# Mutating a nanobody against a winged helix-turn-helix regulator

The nanobody covers a largely helical surface on a winged helix-turn-helix transcriptional regulator from Euryhalocaulis. The patch takes in a few loop residues and mixes charged side chains with hydrophobic ones and glycines.

Target sequence: MAIARAVDRRLFLLLERAHTRVFRDANNHLKSSIGLTVSQGGALFFLNRHDGCRIGDLAVGIGLGAPAATGLVDRMAKSGLVRRGAEKDDARASRVYLTEKGRGLSGAVADELKIFNDAIAHGFTDAEMETVYRFLTGLARGDYEGKL

Starting nanobody: QVQLQESGGGLVAAGGSLRLSCAASGNTFNLNEMGWYRQAPGKERELVASILPAGTTKYADSVKGRFTISRDNAKNTVYLAMASLKPEDTAVYYCAAVLAGLFAGFLPDPDEVDYWGQGTQVTVSS

Predicted starting complex, target first:
């Protein structure tokens, strides 16, 4: 008798595996299509809403540690996507600004991520996806904390 | 599950100063965009000031130069220092939190605020 492997229903393991696969595939997609990583795309999205923010706020906004965010900004500046501005009272608190090139690429990133998002939601109805959005955002807020 | 409690409101003469405080519960304060909104009678709730986890601030044009937002991440507290108060600053002031680390926090949209405080009345007399 062939025994089908039971689905491991431990949510944090499923989330870790899904995250690893989806982010790898999204990076491959963005790099082949527009030459950017997901982190670079995320930085462009964040800066569209928070142009001129401190690097520390960019780091939190895209989920990077401070050294990784600094490296990302340096690479994006080399590619002409952003520029640094000095903070008057704290040189370590450099601010990050979109260039015209970086702002122009934000639309292309959004288009490619929409294609990707539609692909990973394939096979689910709009109503089902609303449940998924509610579930995932509840996890991010820590809504379960009172249930432990 | 974040609870926000404002304090520091009251009656003050025009030209005076007040300092509002908002104590936040929960263990994710350091990831939240924090803000102050206000609502005058018969008007829509409007953003006054916001501050991101590492200190990036924004202000409504009507309060620039007079109000200062700050935060103390060790105490889970956000502050609004209000100076040169005018009668048109009279309103209920609400503390607000948006989870900035995942959703790229939205500055002014009240419908996208994740948590609200109960509000504190500020009345500026002529």
């Amino acid at each position: 008798m062939a025994i089908a492997r039971a689905v491991d229903r431990r949510l944090f393991l499923l989330l870790e595996r899904a995250h690893t696969r989806v982010f790898r595939d999204a990076n491959n997609h963005l790099k082949s299509s527009i030459g950017l990583t997901v982190s670079q795309g995320g930085a462009l999205f964040f800066l569209n809403r928070h142009d001129g923010c401190r690097i520390g706020d960019l780091a939190v906004g895209i989920g990077l540690g401070a050294p990784a965010a600094t490296g990302l900004v340096d690479r994006m500046a080399k590619s002409g996507l952003v520029r640094r501005g000095a903070e008057k009272d704290d040189a370590r608190a450099s601010r990050v600004y979109l260039t015209e090139k970086g702002r122009g690429l934000s639309g292309a990133v959004a288009d490619e991520l929409k294609i990707f998002n539609d692909a990973i939601a394939h096979g689910f109805t709009d109503a089902e996806m609303e449940t998924v959005y509610r579930f995932l955002t509840g996890l991010a807020r820590g809504d379960y904390e009172g249930k432990l | 599950q974040v609870q926000l409690q404002e304090s520091g409101g009251g009656l003050v003469a025009a030209g005076g100063s007040l300092r509002l405080s908002c104590a936040a519960s929960g263990n994710t304060f350091n990831l939240n965009e924090m803000g102050w909104y206000r609502q005058a009678p018969g008007k829509e709730r409007e953003l006054v000031a916001s501050i991101l986890p590492a200190g990036t601030t924004k202000y409504a044009d009507s309060v620039k130069g007079r109000f200062t937002i700050s935060r103390d991440n060790a105490k889970n507290t956000v502050y609004l220092a209000m100076a040169s108060l005018k009668p048109e600053d009279t309103a209920v002031y609400y503390c607000a939190a948006v989870l900035a680390g995942l959703f790229a926090g939205f500055l002014p949209d009240p419908d996208e605020v994740d948590y609200w405080g109960q509000g504190t009345q500020v009345t500026v007399s002529s």

All structures and binding effects here are computed, and only experiments could confirm them. Each design is made from, and compared with, the best so far, called the parent. Residues are the nanobody's unless marked as the target's.

## L52I and L107V

What happens when two leucines become β-branched residues?

The pair is predicted to destabilize the complex. In the parent, Leu52 in CDR2 rests against target His50 and Asp57, while Leu107 in CDR3 has no lasting contact. The design cannot be placed reliably on the target, perhaps because isoleucine fits leucine's space poorly.

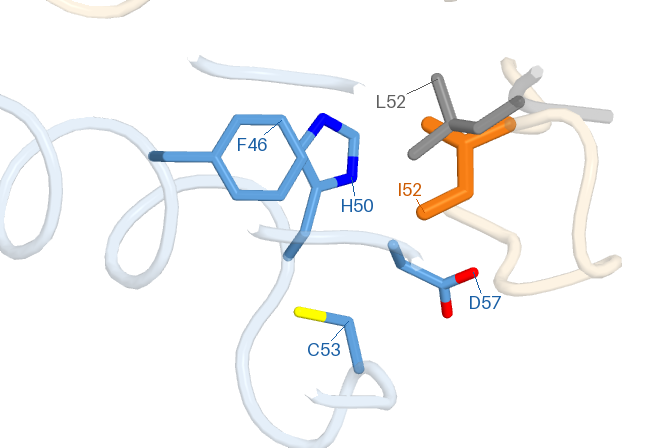
L52I, with the old side chain in gray, the new one in orange, and target Phe46, His50, Cys53 and Asp57 in blue. Here and below, any dashes link polar atoms that lie close in one sampled model; some don't hold up in repeat predictions, and the text doesn't count them.

## L102A and P108D

How does CDR3 fare with a trimmed leucine and an aspartate for its proline?

This design is expected to enhance affinity and becomes the parent. Neither old residue holds a steady contact. Now Ala102 nestles against target Gly42 and Phe46 and forms a backbone hydrogen bond with target Gly61, while Asp108 makes a salt bridge to target Arg49. Closer approach and charge pairing may both contribute.

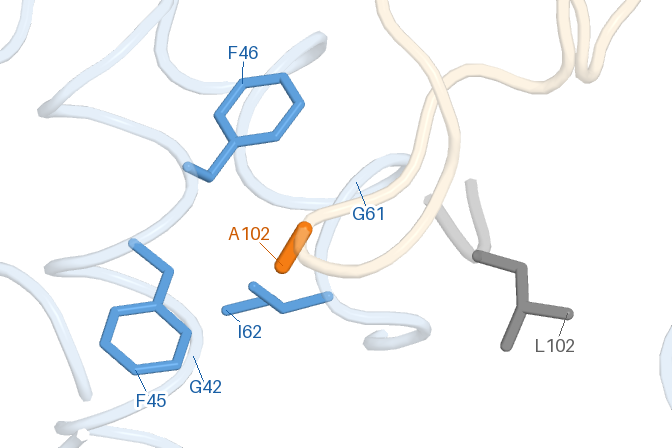
L102A beside target Gly42, Phe45, Phe46, Gly61 and Ile62, with the old binder laid onto the new pose.

## T28S and N30R

Do a serine and an arginine in CDR1 matter?

Predicted affinity is essentially unchanged, so the parent stays. Ser28 gives up Thr28's glancing contact with target Arg141, and residue 30 finds no steady partner in either form.

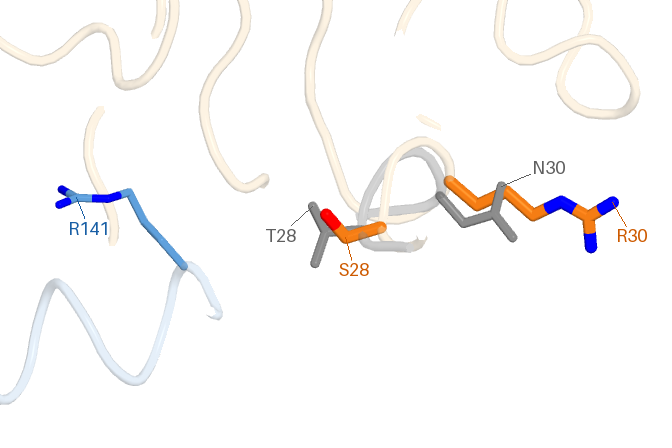
T28S and N30R, shown with target Arg141.

## N27D and F103L

What follows from adding an acid to CDR1 and removing a ring from CDR3?

The result is a predicted loss. Asn27's backbone hydrogen bond to target Glu145 gives way to two neighboring negative charges. Phe103 lies against target Gly42 and Phe45, whereas Leu103 only grazes the latter. Repulsion, poorer packing or both could be responsible.

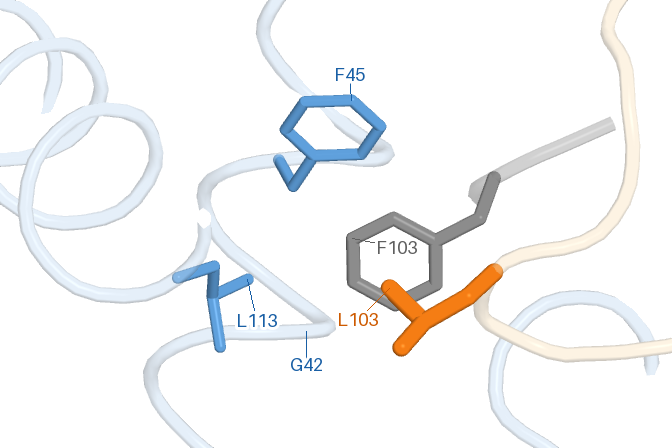
F103L beside target Gly42, Phe45 and Leu113.

## L52R and F103Y

What if two hydrophobic contact residues become more polar?

The mutations are expected to reduce affinity sharply. In the parent, Leu52 fits against target Phe46, His50 and Asp57, and Phe103 against target Gly42 and Phe45. Burying a charge or a hydroxyl there may be costly, but no dependable binding pose emerges to show it.

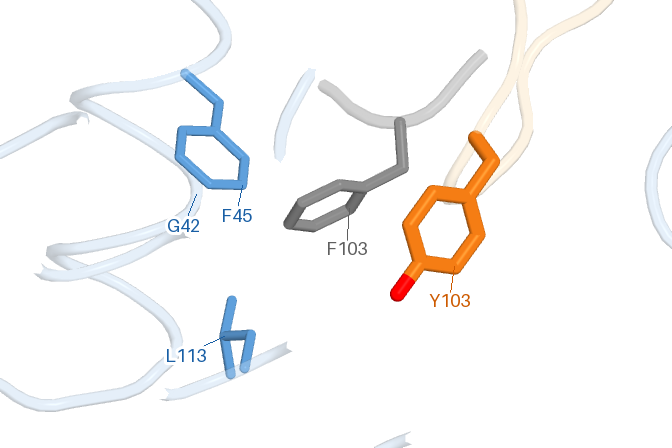
F103Y laid onto the parent's pose, with target Gly42, Phe45 and Leu113.

## T28Y, F106D and Y115E

How does the complex respond to a CDR1 tyrosine and two CDR3 acids?

Its predicted stability hardly moves, and the parent is kept. Asp106 retains Phe106's contact with target Arg49 but loses target His50, while the Gly101 and Gly105 backbones gain hydrogen bonds to that arginine, possibly compensating. Tyr28 and Glu115, like their predecessors, make little or no contact.

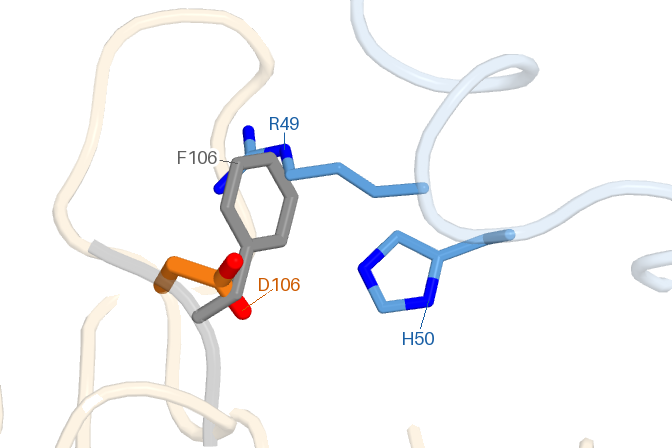
F106D beside target Arg49 and His50.

## K58R and L99V

What do conservative swaps in CDR2 and CDR3 bring?

They bring a predicted loss. Lys58 hydrogen-bonds to target His50 and the backbone of target Arg49, but Arg58 keeps only the backbone bond. Val99 skims target Ala140 as Leu99 does, so the missing bond is a plausible, though unproven, cause.

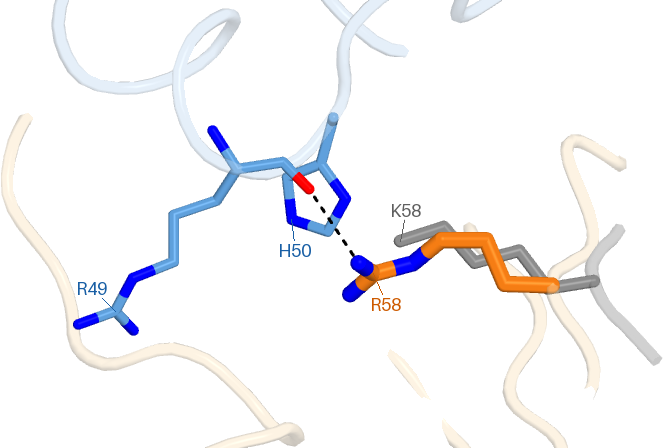
K58R beside target Arg49 and His50.

## N27S and F103L

How does Leu103 fare alongside an uncharged residue 27?

This pair is expected to reduce affinity. Ser27 lacks the hydrogen bond to target Glu145, and Leu103 meets target Phe45 but loses target Gly42. Both Leu103 designs also cost Ala102 its packing against target Gly42 and Phe46, which suggests the ring helps seat the loop.

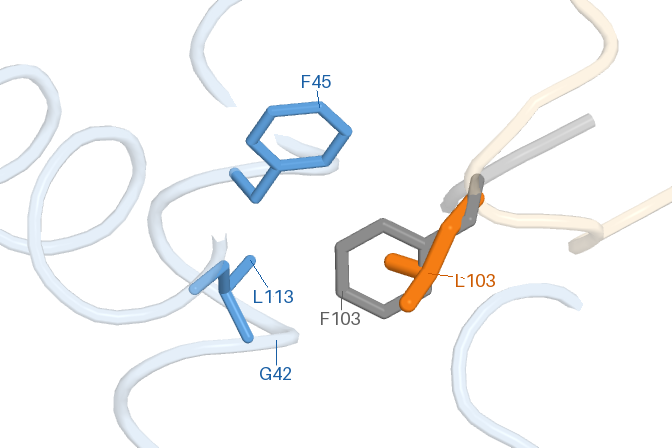
F103L with target Gly42, Phe45 and Leu113.

## L52I, L99Y and F103Y

What comes of an isoleucine in CDR2 and two tyrosines in CDR3?

A large predicted loss follows. The parent's packing through Leu52 and Phe103 may be disrupted, and Tyr99 adds bulk near target Ala140. With no trustworthy pose for the design, the contacts cannot separate these possibilities.

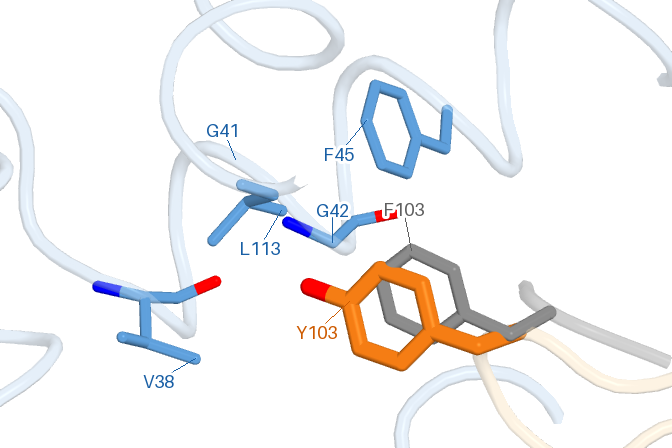
F103Y with target Val38, Gly41, Gly42, Phe45 and Leu113.

## N27G, G55R and A100V

What does one mutation in each CDR add up to?

Computed affinity stays about level, leaving the parent in place. Gly27 and Arg55 lose backbone hydrogen bonds to target Glu145 and Asp57, respectively. In possible compensation, Val100 presses on target Val60, which alanine only brushes, and Glu33 gains a hydrogen bond to target His50.

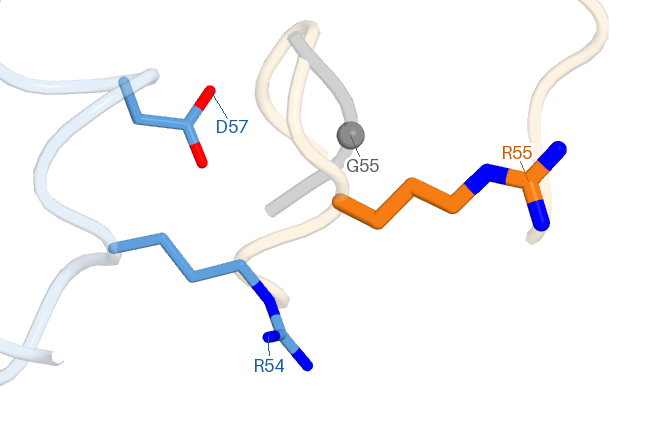
G55R beside target Arg54 and Asp57.

## N32G, A54R and T56S

What if CDR1 gains a glycine while CDR2 takes an arginine and a serine?

The trio is predicted to stabilize the complex and is carried forward. The nanobody's Arg54 keeps alanine's contacts, including backbone hydrogen bonds to target Arg54 and Asp57. Ser56 preserves threonine's hydroxyl and hydrogen bonds and adds packing against target Asp57. Residue 32 still lacks a steady contact.

CDR3 also adjusts, with Ala102 trading target Gly42 and Phe46 for target Ile62. No single mutation can be credited.

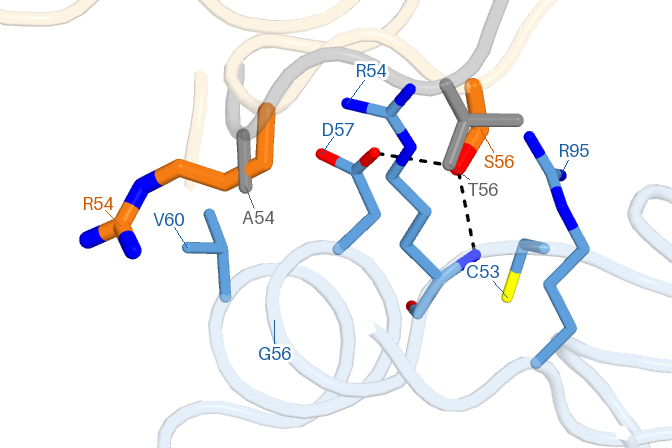
T56S and A54R with target Cys53, Arg54, Gly56, Asp57, Val60 and Arg95.

## F103V and D114Y

What happens when CDR3 loses one aromatic ring and gains another?

Affinity is expected to fall. Val103 contacts target Ala140, abandoning Phe103's packing on target Val38 and Gly42 and its backbone bond to target Gly61. Tyr114 touches target Thr137 and hydrogen-bonds to target Arg141, but cannot reproduce aspartate's salt bridge. Either sacrifice could matter.

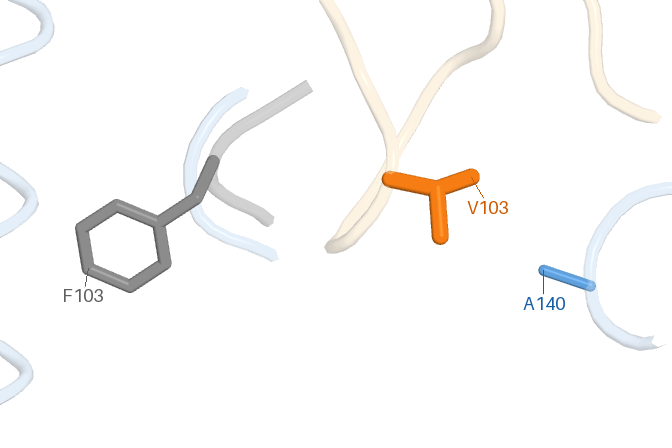
F103V with target Ala140, the old binder laid onto the new pose.

## K58Q and D108E

What is the effect of neutralizing a lysine and lengthening an acid?

The mutations are predicted to destabilize the complex. Gln58 loses lysine's hydrogen bond to the backbone of target Arg49, and Glu108 loses the salt bridge to that same residue. Charge alone seems insufficient at position 108, where geometry probably counts too.

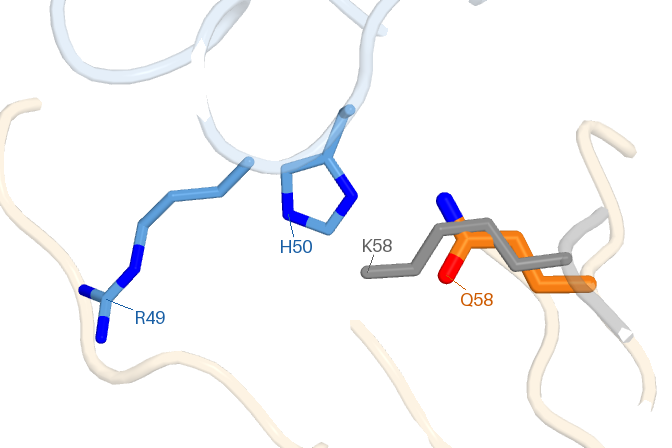
K58Q beside target Arg49 and His50.

## A100G, A104Q and P110E

Does mutating three CDR3 residues that lack steady contacts make a difference?

Yes, it gives a large predicted loss. Of the new residues, only Gln104 reaches the target, grazing its Glu16. Yet the pose shifts: Gln1 and Asn27 lose hydrogen bonds to target Glu145, and Leu99 leaves target Ala140. An altered loop shape may be the cause.

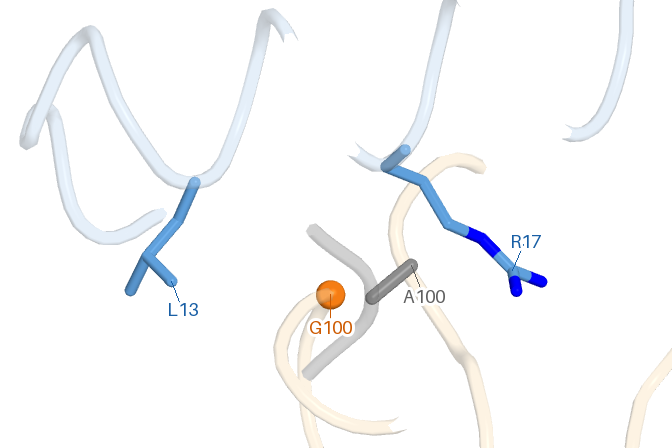
A100G with target Leu13 and Arg17, the old binder laid onto the new pose.

## A100G and A104Q

What do these two mutations do when Pro110 stays?

They are expected to enhance affinity, and the design becomes the parent. Neither position has a steady contact before or after, so the benefit appears indirect: Glu112 gains a salt bridge to target Arg49, and Phe103 moves from target Val38 and Gly42 to target Ile62. The comparison ties the previous loss to P110E, perhaps because the rigid proline supports the loop.

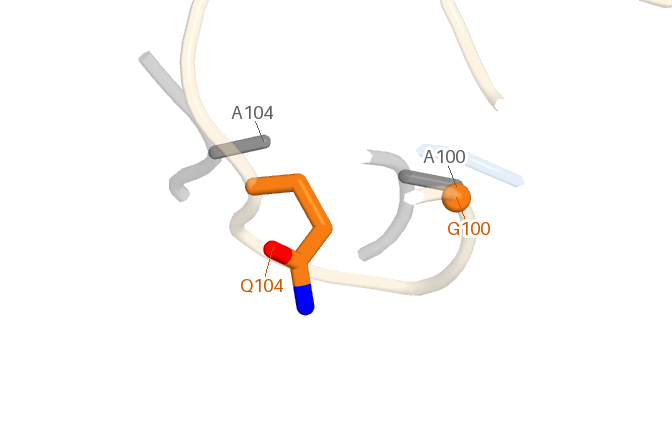
A100G and A104Q, with no target residue close enough to be drawn.

## N27H, R54Y and F103I

What results from adding rings to CDR1 and CDR2 while taking one from CDR3?

The design is predicted to destabilize the complex greatly. His27 turns a faint contact with target Glu145 into a hydrogen bond. Tyr54 gains target Val60 but loses the backbone bond to target Arg54, and Ile103 leaves target Gly61 and Ile62 for target Ala140. The lost backbone bonds may outweigh the additions.

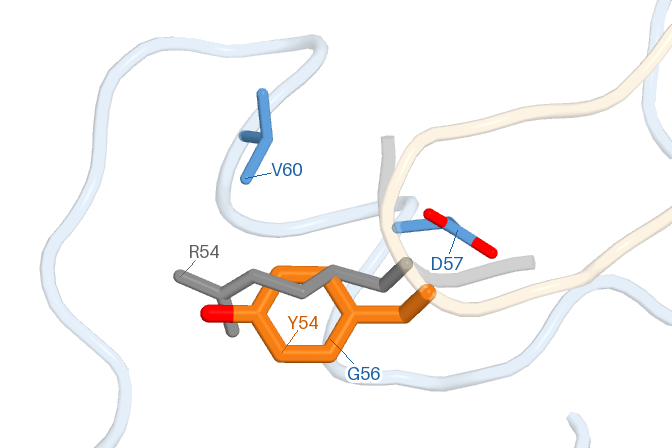
The nanobody's R54Y beside target Gly56, Asp57 and Val60.

## What this target wants from a binder

The best design carries N32G, A54R, T56S, A100G, L102A, A104Q and P108D, a large predicted gain over the start.

Final nanobody: QVQLQESGGGLVAAGGSLRLSCAASGNTFNLGEMGWYRQAPGKERELVASILPRGSTKYADSVKGRFTISRDNAKNTVYLAMASLKPEDTAVYYCAAVLGGAFQGFLDDPDEVDYWGQGTQVTVSS

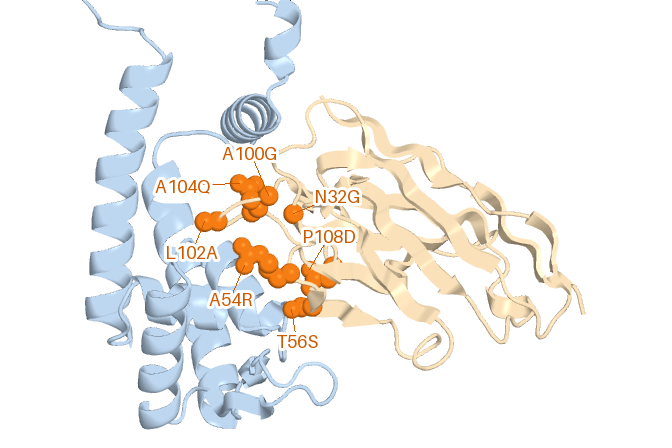
The final complex, with the target pale blue, the binder pale orange and side chains that differ from the start as orange spheres.

The predictions favor a CDR2 whose backbone at positions 54 to 56 hydrogen-bonds to target Asp57, with a small hydroxyl side chain at 56 and with Leu52 and Lys58 against target His50. In CDR3, they favor a small residue at 102 and phenylalanine at 103, beside target Gly61 and Ile62. Well-placed acids complete the interface: Asp108 and Glu112 pair with target Arg49, and Asp114 with target Arg141.

They argue against P110E and against disturbing those salt bridges. Every design replacing Leu52, Lys58 or Phe103 also shows a predicted loss, even with similar side chains, although none of these residues is ever mutated alone.